# Fitting a nanobody to a bacterial TfoX N-terminal domain

The site on this bacterial TfoX N-terminal domain-containing protein posed a problem of mixed chemistry. Lysines and arginines lay among methionines and aromatic rings, so a binder had to cover greasy surface without leaving buried charges unpaired. The structures and binding calls here all came from prediction, and none was measured.

Target sequence: MAYSEDIATHIRQALAHLPDVEEKKMFGGLAFMVNNKMCMTANANRMMCRIDPALHEEALQREGCTTVVMKGREYRGYVYIHADSLKTPADFDYWVSLAVDFNEKIKDA

Starting nanobody: QVQLQESGGGLVQAGGSLRLSCAVSGISVDELLVYWYRQAPGKQRELVAIIMGDGDPLYADSAKGRFTISRDNTKNTVYLQMDNLKPEDTAVYYCNAEYEYGNYWGQGTQVTVSS

The predicted pose of the binder on its target:
């Protein structure tokens, strides 16, 4: 499996009430597209969230949250949350709410 | 201001190849989340590929194994190499780039696969 079915199921359920949600199997993960924009991904042992960049430093204070880094470049507004920090529905709800709030802020762009 | 300009579309026979370009100005391409989308007449726009920075690309199932997204930082350009093209790949192809709050679209480039 290229991604955790447990993480994917939680994200899917949390987004089920929204219009315009599409799931796309990607090499390396499952992307949740909301309003035609990447919103969240389920990966093998972590979840990626796009959040308001203004909240990035605050988000990093939570356990298991790290900045997305690709070839040495940090991406503000993109965070990984390790599966070990996603133990309860409340853990998921916090991150999902941040991702959905940001998606709503940028949906018409 | 950030601008995107696609090029490289055209008419090609089935089995052929095309390379689409998305030239970026106003920002370094390695800071962007870049999508390629396509839209055929009468159909919804669909994702083809995603690249963020130097990270590994992500592909939709319809593109996997035939299409390659890449970037060239010296030319500040993202490419979509399309091989073994089929008539069902006929569409207008769009690049879309995001940087924090910014969202930028190109004008689109037509790809027509005949035969």
């Amino acid at each position: 499996m290229a991604y955790s079915e447990d993480i994917a199921t939680h994200i899917r359920q949390a987004l089920a009430h929204l219009p315009d949600v599409e799931e796309k199997k990607m090499f390396g993960g499952l992307a949740f597209m909301v309003n035609n924009k990447m919103c969240m991904t389920a990966n093998a042992n972590r979840m990626m969230c796009r959040i308001d960049p203004a909240l990035h430093e605050e988000a990093l204070q939570r356990e298991g949250c790290t900045t997305v880094v690709m070839k040495g470049r940090e991406y503000r507004g993109y965070v990984y949350i390790h599966a070990d920090s996603l133990k309860t529905p409340a853990d998921f709800d916090y991150w999902v709410s941040l991702a959905v709030d940001f998606n709503e802020k940028i949906k018409d762009a | 201001q950030v601008q995107l300009q696609e090029s490289g579309g055209g008419l090609v026979q089935a089995g052929g190849s095309l390379r689409l370009s998305c030239a970026v100005s106003g920002i370094s391409v390695d800071e962007l989340l870049v999508y390629w989308y396509r839209q055929a007449p009468g159909k919804q726009r669909e994702l083809v590929a995603i690249i963020m920075g130097d990270g590994d690309p992500l592909y939709a199932d319809s593109a996997k194994g035939r299409f390659t997204i890449s970037r060239d930082n010296t030319k500040n350009t993202v490419y979509l190499q399309m091989d073994n093209l089929k008539p069902e790949d006929t569409a207008v192809y769009y690049c879309n780039a995001e940087y924090e709050y910014g969202n930028y679209w190109g004008q689109g480039t037509q790809v027509t696969v005949s035969s």

Residues are numbered sequentially along each chain, not by an antibody scheme. In the starting model, CDR1 reached the target's Arg73 and Tyr75, CDR2 lay against its Met26, Met70 and Tyr78, and CDR3 met its Lys37, Arg50 and the area around Pro53. Each mutant was built from the incumbent, the best design up to that point, and compared with it.

## D54S and Y101N

Against the starting design, D54S with Y101N was computed to be strongly negative for binding. Asp54 in CDR2 had rested on target Lys71, while Tyr101 in CDR3 had hydrogen-bonded to target Asp52 and covered that residue, Pro53 and Phe102. The mutant gave no reliable complex, so neither swap could be singled out.

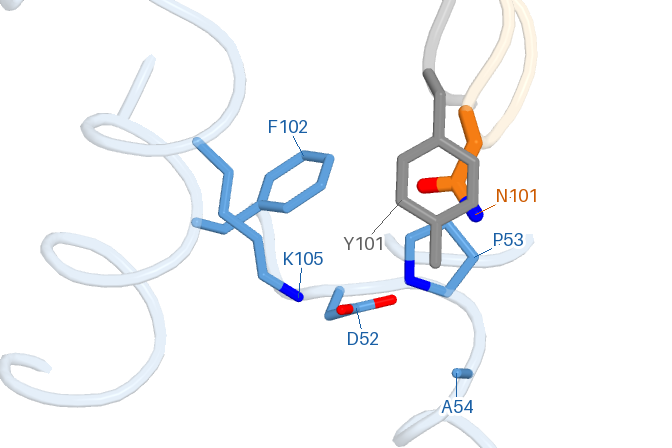
Y101N beside target Asp52, Pro53 and Phe102, with the old side chain gray, the new one orange and target residues blue. In every panel, a dashed line is a polar contact in that particular model; the description keeps to bonds found in a majority of the models.

## D30Y and E100D

The D30Y, E100D mutant was predicted to be much the weaker binder and could not be placed with confidence. Asp30 in CDR1 had formed a salt bridge with target Arg73, which a neutral tyrosine could not reproduce. In CDR3, the shorter aspartate may also have fallen short of target Pro53, where Glu100 had rested.

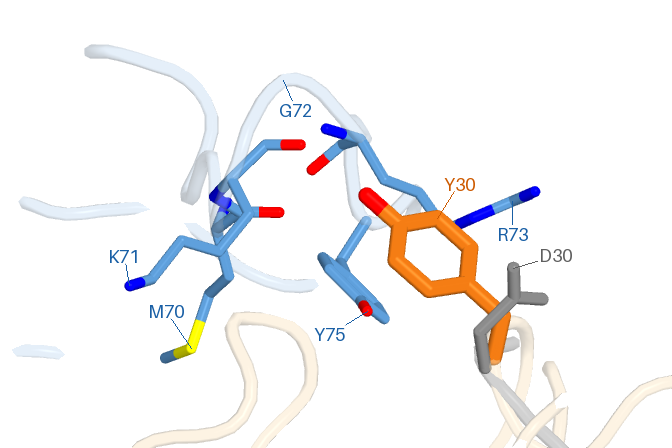
D30Y laid onto the earlier design's pose, near target Lys71, Arg73 and Tyr75.

## L58M and N103F

The modelling suggested that L58M with N103F left binding about unchanged, and the incumbent stayed. Methionine lay against target Met26 as the CDR2 leucine had. In CDR3, Phe103 gave up asparagine's hydrogen bond to the backbone of target Ala109 but leaned on both Ile106 and Ala109, possibly an even trade.

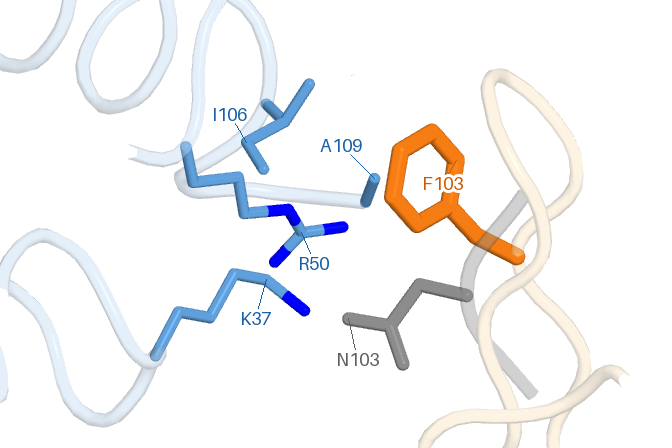
N103F with target Lys37, Ile106 and Ala109.

## D30E, D54G and E98D

Together, D30E, D54G and E98D were predicted to benefit binding. Glu30 kept the salt bridge to target Arg73 and the backbone hydrogen bond to Tyr75, and its longer chain also lay along the arginine. Gly54 only grazed the target loop around Lys71. In CDR3, Asp98 preserved the salt bridges to target Lys37 and Arg50 and added contact with Ile106.

The mutant thus retained its charge pairs with altered reach, which may have improved the fit. All three swaps passed into the new incumbent.

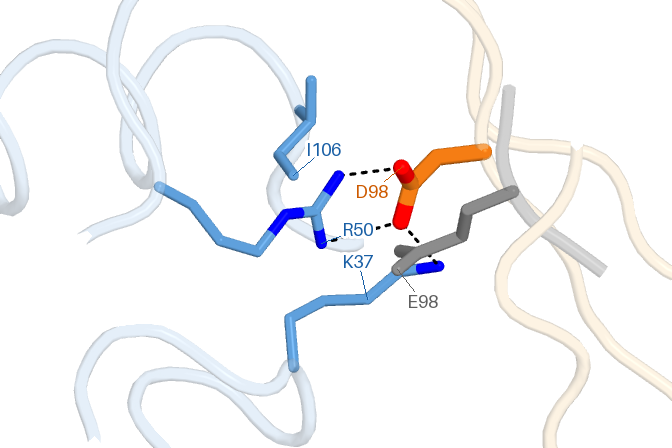
E98D with target Lys37, Arg50 and Ile106.

## D98Q, E100Y and N103I

For D98Q, E100Y and N103I, the predicted call was sharply reduced binding. Gln98 offered a hydrogen bond to target Arg50 in place of the salt bridges to Lys37 and Arg50. Tyr100 reached target Pro53. Ile103 lost asparagine's hydrogen bond to target Lys37, although it packed there and made backbone bonds to Lys107 and Ala109.

The binder's Tyr35 also lost hold of target Lys37 and Arg50. The added contacts apparently could not repay the weakened pairing of these basic residues.

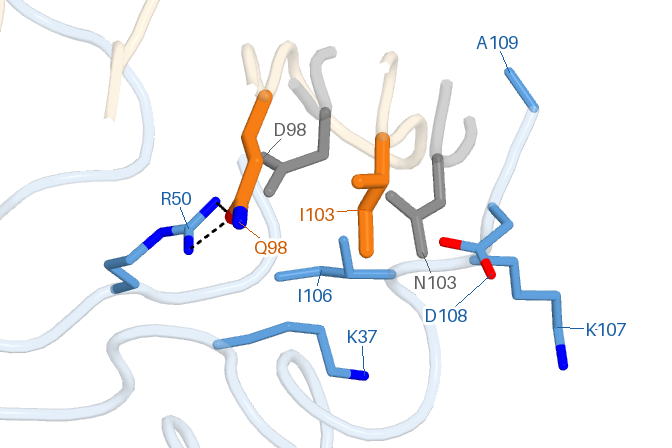
N103I and D98Q with target Lys37, Arg50, Ile106 and Lys107.

## I50R and L58I

With I50R and L58I, computed binding strength fell steeply, and no trustworthy pose emerged. These CDR2 positions had covered target strands, Ile50 on Met33 and Leu58 on Lys24 and Met26. Arginine probably suited a greasy patch flanked by lysines poorly, though isoleucine's different branching may have contributed.

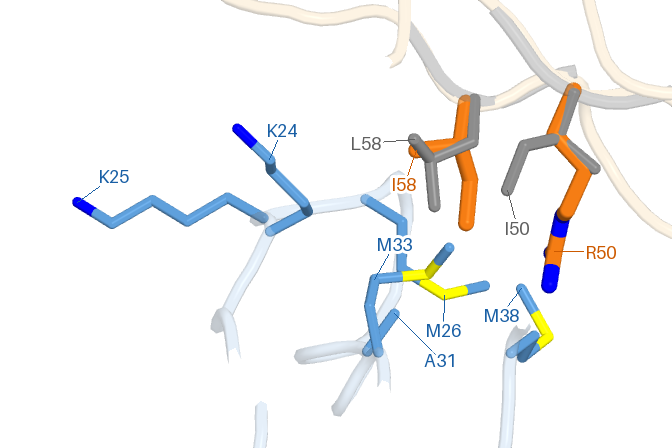
L58I and I50R laid onto the earlier design's pose, near target Lys24, Met26 and Met33.

## D98A and E100T

D98A with E100T was computed to be heavily negative for binding relative to the incumbent, with no dependable pose. Glu100 had only brushed target Phe102 and Ile106, whereas Asp98 had paired with Lys37 and Arg50. Losing the acid at 98 therefore seemed the likelier cause.

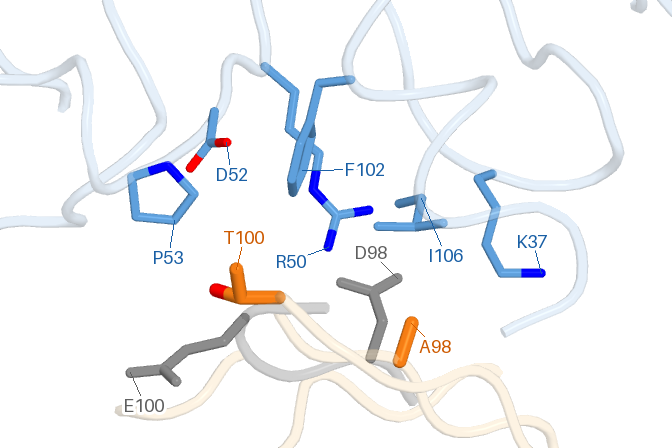
D98A and E100T with target Lys37, Arg50, Pro53 and Ile106.

## L33I and Y101E

The mutant carrying L33I and Y101E was modelled as a far weaker binder and found no convincing position on the target. Leu33 in CDR1 had touched target Met38, a fit that isoleucine could have disturbed. Glutamate at 101 replaced a hydrogen-bond donor to target Asp52 with a like charge, which may have repelled it.

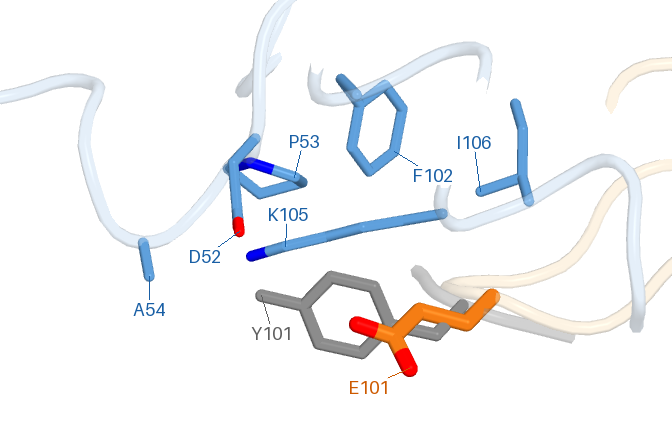
Y101E with target Asp52, Pro53 and Phe102.

## E31L, M52F and N103S

The prediction was that E31L, M52F and N103S strengthened binding. Leu31 in CDR1 exchanged a salt bridge with target Arg73 for packing against it, while the binder's Glu30 still paired with the charge. In CDR2, Met52 had touched only target Met70 in the incumbent, but Phe52 also reached Tyr75 and Tyr78. Ser103 kept a hydrogen bond to target Lys37, lost the one to the Ile106 backbone and touched Ala109.

A flat ring among a methionine and tyrosines was a plausible source of the gain, though it was not tested alone. This mutant became the incumbent.

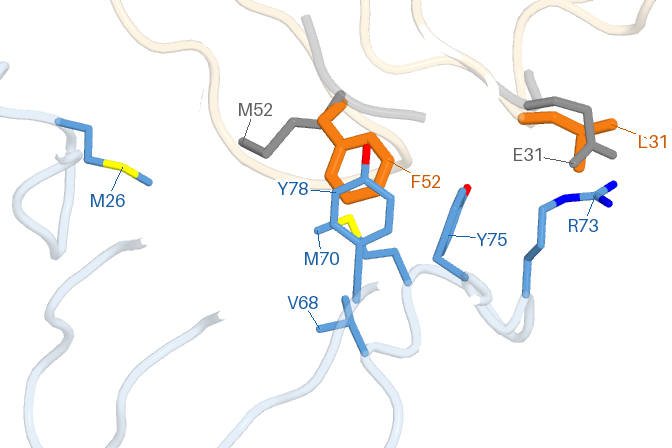
M52F and E31L with target Met70, Arg73, Tyr75 and Tyr78.

## L31Y, Y35R and F52L

L31Y, Y35R and F52L were predicted to be highly detrimental, and the complex could not be modelled reliably. Tyr35 in CDR1 had lain on target Lys37 and hydrogen-bonded to Arg50 and the Met38 backbone, so arginine there would have brought like charges together. The other swaps added bulk beside target Arg73 and removed the ring facing Met70, Tyr75 and Tyr78.

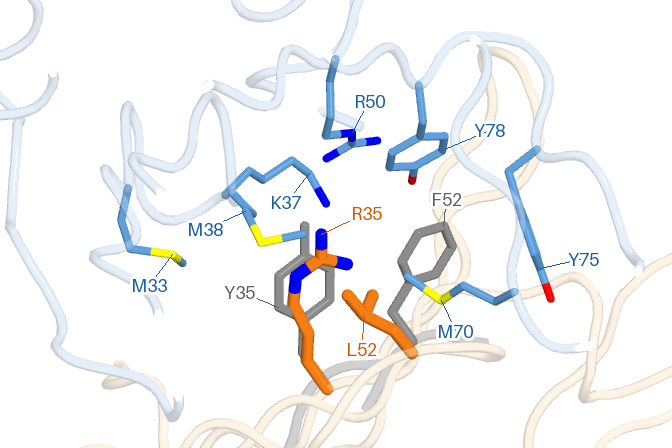
Y35R and F52L laid onto the earlier design's pose, near target Lys37, Arg50, Met70 and Tyr78.

## Y35W, F52A and G53S

The computed call on Y35W, F52A and G53S was greatly reduced binding, without a credible pose. Tryptophan lacked the hydroxyl of Tyr35, and alanine was too small to span target Met70, Tyr75 and Tyr78. Serine added a side chain where CDR2's Gly53 had skimmed target Met70 and Tyr75. Any of these could have contributed.

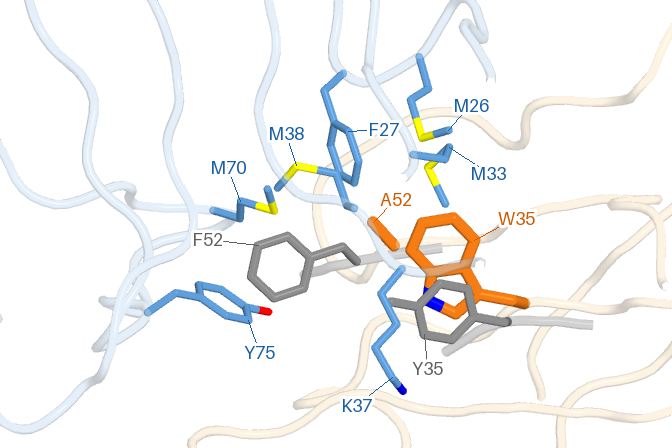
Y35W and F52A with target Lys37, Met38, Met70 and Tyr75.

## E30M and S103W

For the E30M, S103W mutant, predicted binding shrank markedly. Met30 still lay on target Arg73 but lost the salt bridge and the backbone bond to Tyr75. Trp103 spread over target Lys37 and Lys107 through Ala109, bonding to the Ala109 backbone instead of Lys37. The binder's Leu33 also slipped off target Arg50 and Tyr78. Broader contact at the edge seemed a poor substitute for what was lost.

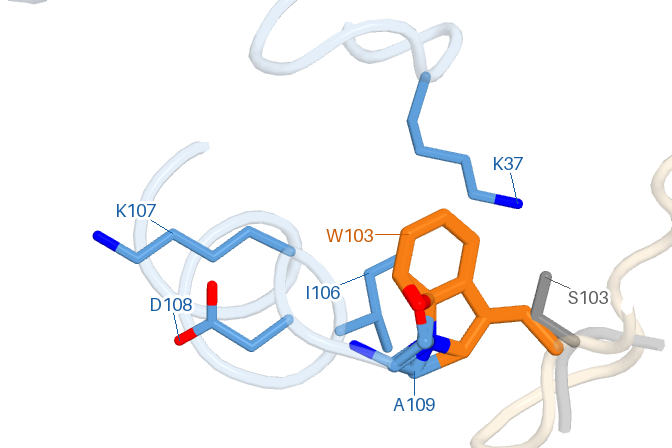
S103W with target Lys37, Lys107, Asp108 and Ala109.

## E30D, G54D and D56E

Compared with the incumbent, E30D, G54D and D56E were computed to be negative for binding. Asp30 retained the interactions with target Arg73 and Tyr75, and Asp54 gained packing on Met70 and Lys71. Glu56 in CDR2 scarcely reached target Phe27, on which aspartate had rested. That was the only evident loss, and the contacts did not fully explain the decline.

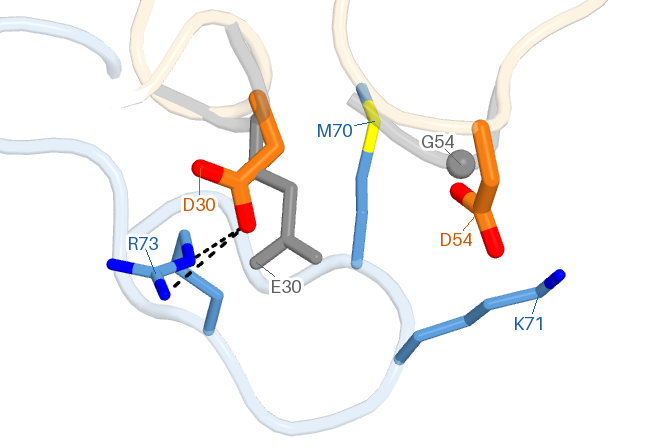
E30D and G54D with target Met70, Lys71 and Arg73.

## Y59D and D98Y

The Y59D, D98Y mutant was expected to be the weaker binder by a wide margin. Tyr59 in CDR2 had hardly met target Lys25, whereas Asp59 gained packing and a backbone bond with Phe27. Tyr98 lay on target Lys37 and Arg50 and hydrogen-bonded to the lysine, but could not form salt bridges. The binder's Asn96 and Ser103 lost their bonds to Lys37 as well, suggesting that the acid had organized a wider polar network.

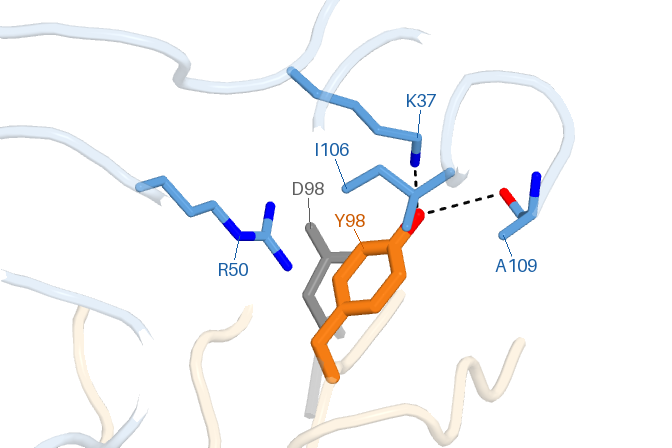
D98Y with target Lys37, Arg50 and Ile106.

## D56P, L58A and E100G

The models suggested that D56P, L58A and E100G weakened binding. Pro56 only skimmed target Phe27, Ala58 kept Met26 but lost Lys24, and Gly100 gave up most contact with Pro53. Thinner packing at each position probably accounted for the drop.

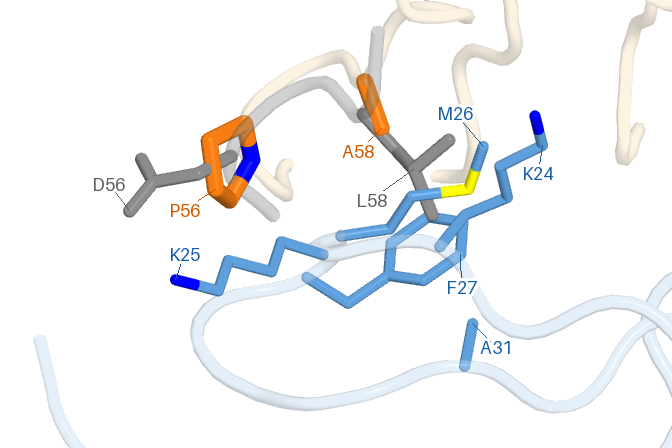
L58A and D56P with target Lys24, Met26 and Phe27.

## D56P and Y101S

D56P with Y101S was predicted to be beneficial relative to the incumbent. With the binder's Leu58 retained, Pro56 sat against target Phe27, putting a nonpolar ring where an acid had been. Ser101 surrendered tyrosine's hydrogen bond to target Asp52 and most of its packing on Pro53 and Phe102.

Elsewhere, framework Arg45 gained a backbone bond to target Asn36, Asp98 packed against target Arg50, and Glu100 reached target Arg76. The smaller residue may have let CDR3 settle differently, or proline may have stiffened CDR2. Both swaps entered the incumbent.

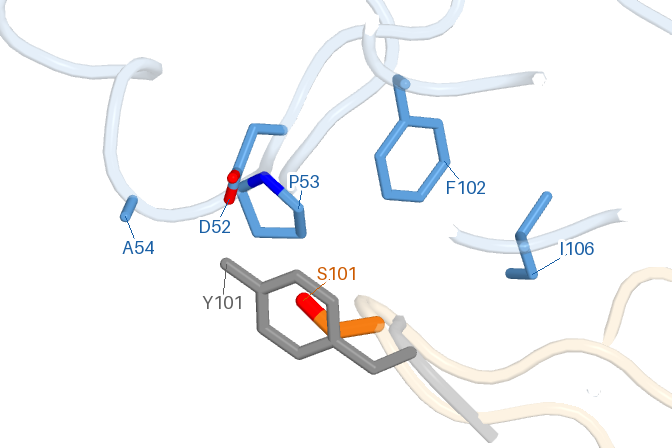
Y101S with target Asp52, Pro53, Phe102 and Ile106.

## G53N, G54N and D98F

For G53N, G54N and D98F, the predicted call was a severe loss of binding, with no reliable pose. Phenylalanine removed the counter-charge to target Lys37 and Arg50. The asparagines may also have strained CDR2 or crowded target Met70, which both glycines had approached only lightly.

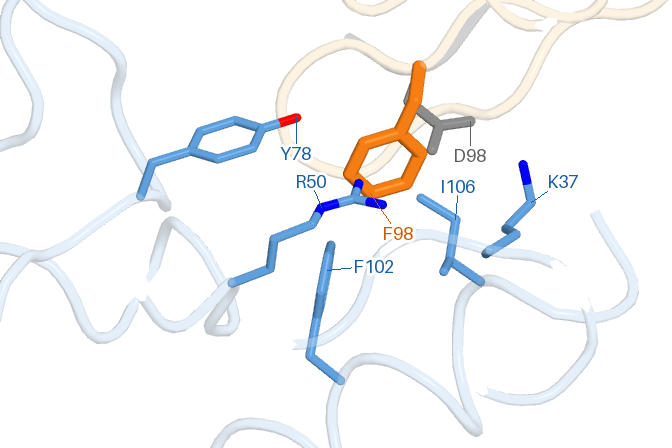
D98F laid onto the earlier design's pose, near target Lys37, Arg50 and Tyr78.

## F52M, P56D and S101Y

With F52M, P56D and S101Y, modelled binding strength dropped far below the incumbent's. Met52 still touched target Met70, Tyr75 and Tyr78, and Asp56 still touched Phe27. Tyr101 regained its contacts with target Asp52, Pro53 and Phe102 and bonded to the Ala54 backbone. However, the contacts gained through the binder's Arg45, Asp98 and Glu100 in the incumbent disappeared. The tyrosine's local gains may have come at the expense of overall fit, though the other reversions shared the suspicion.

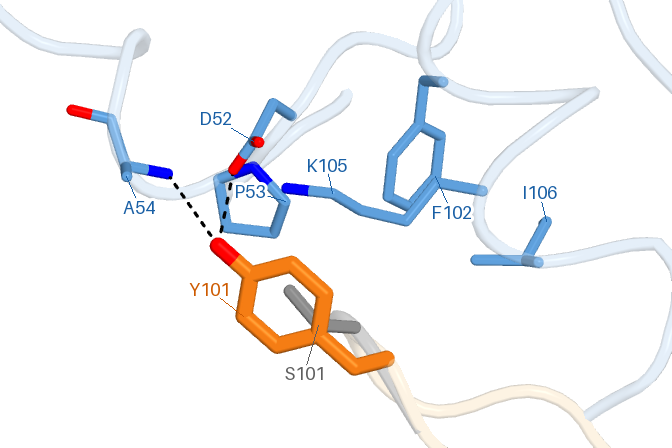
S101Y with target Asp52, Pro53, Ala54 and Phe102.

## The resulting design and what the target wants

The best design carried D30E, E31L, M52F, D54G, D56P, E98D, Y101S and N103S. It was predicted to bind far better than the start, with a confidently modelled interface.

Final sequence: QVQLQESGGGLVQAGGSLRLSCAVSGISVELLLVYWYRQAPGKQRELVAIIFGGGPPLYADSAKGRFTISRDNTKNTVYLQMDNLKPEDTAVYYCNADYESGSYWGQGTQVTVSS

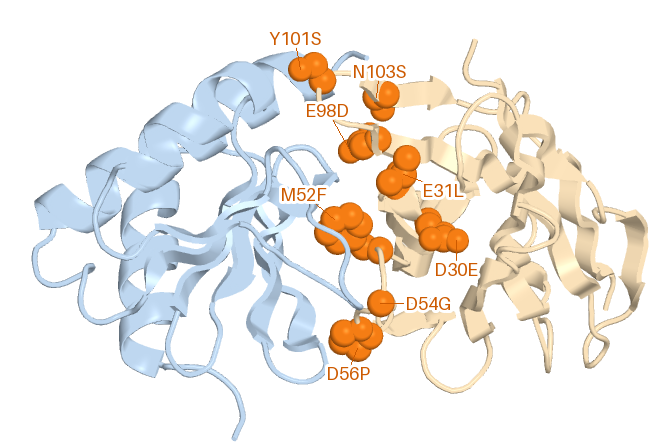
The whole final complex, with the target pale blue, the binder pale orange and side chains that differ from the start as orange spheres.

The predictions favored an acid at binder position 98 facing target Lys37 and Arg50, supported by hydrogen bonds from Tyr35, Asn96 and Ser103. They also favored an acid at 30 facing target Arg73. Every mutant that removed either acid fared far worse, even when it gained packing. Because swaps always came in groups, these preferences remained inferences.

Around those charge pairs, the models preferred nonpolar cover: Phe52 against target Met70, Tyr75 and Tyr78, Leu31 along Arg73, Leu33 on Arg50 and Tyr78, Ile50 on Met33, Pro56 on Phe27, and Leu58 on Lys24 and Met26. Methionine appeared tolerable at 58. The best design kept glycines at 53 and 54 and serine at 101, although mutants with asparagine or glutamate at 101 had fared badly.

The predictions argued against arginine at binder positions 35 and 50, an acid facing target Asp52, and small side chains at 52 and 58. Above all, they discouraged trading a salt bridge for a bulkier side chain merely because it touched more of the target.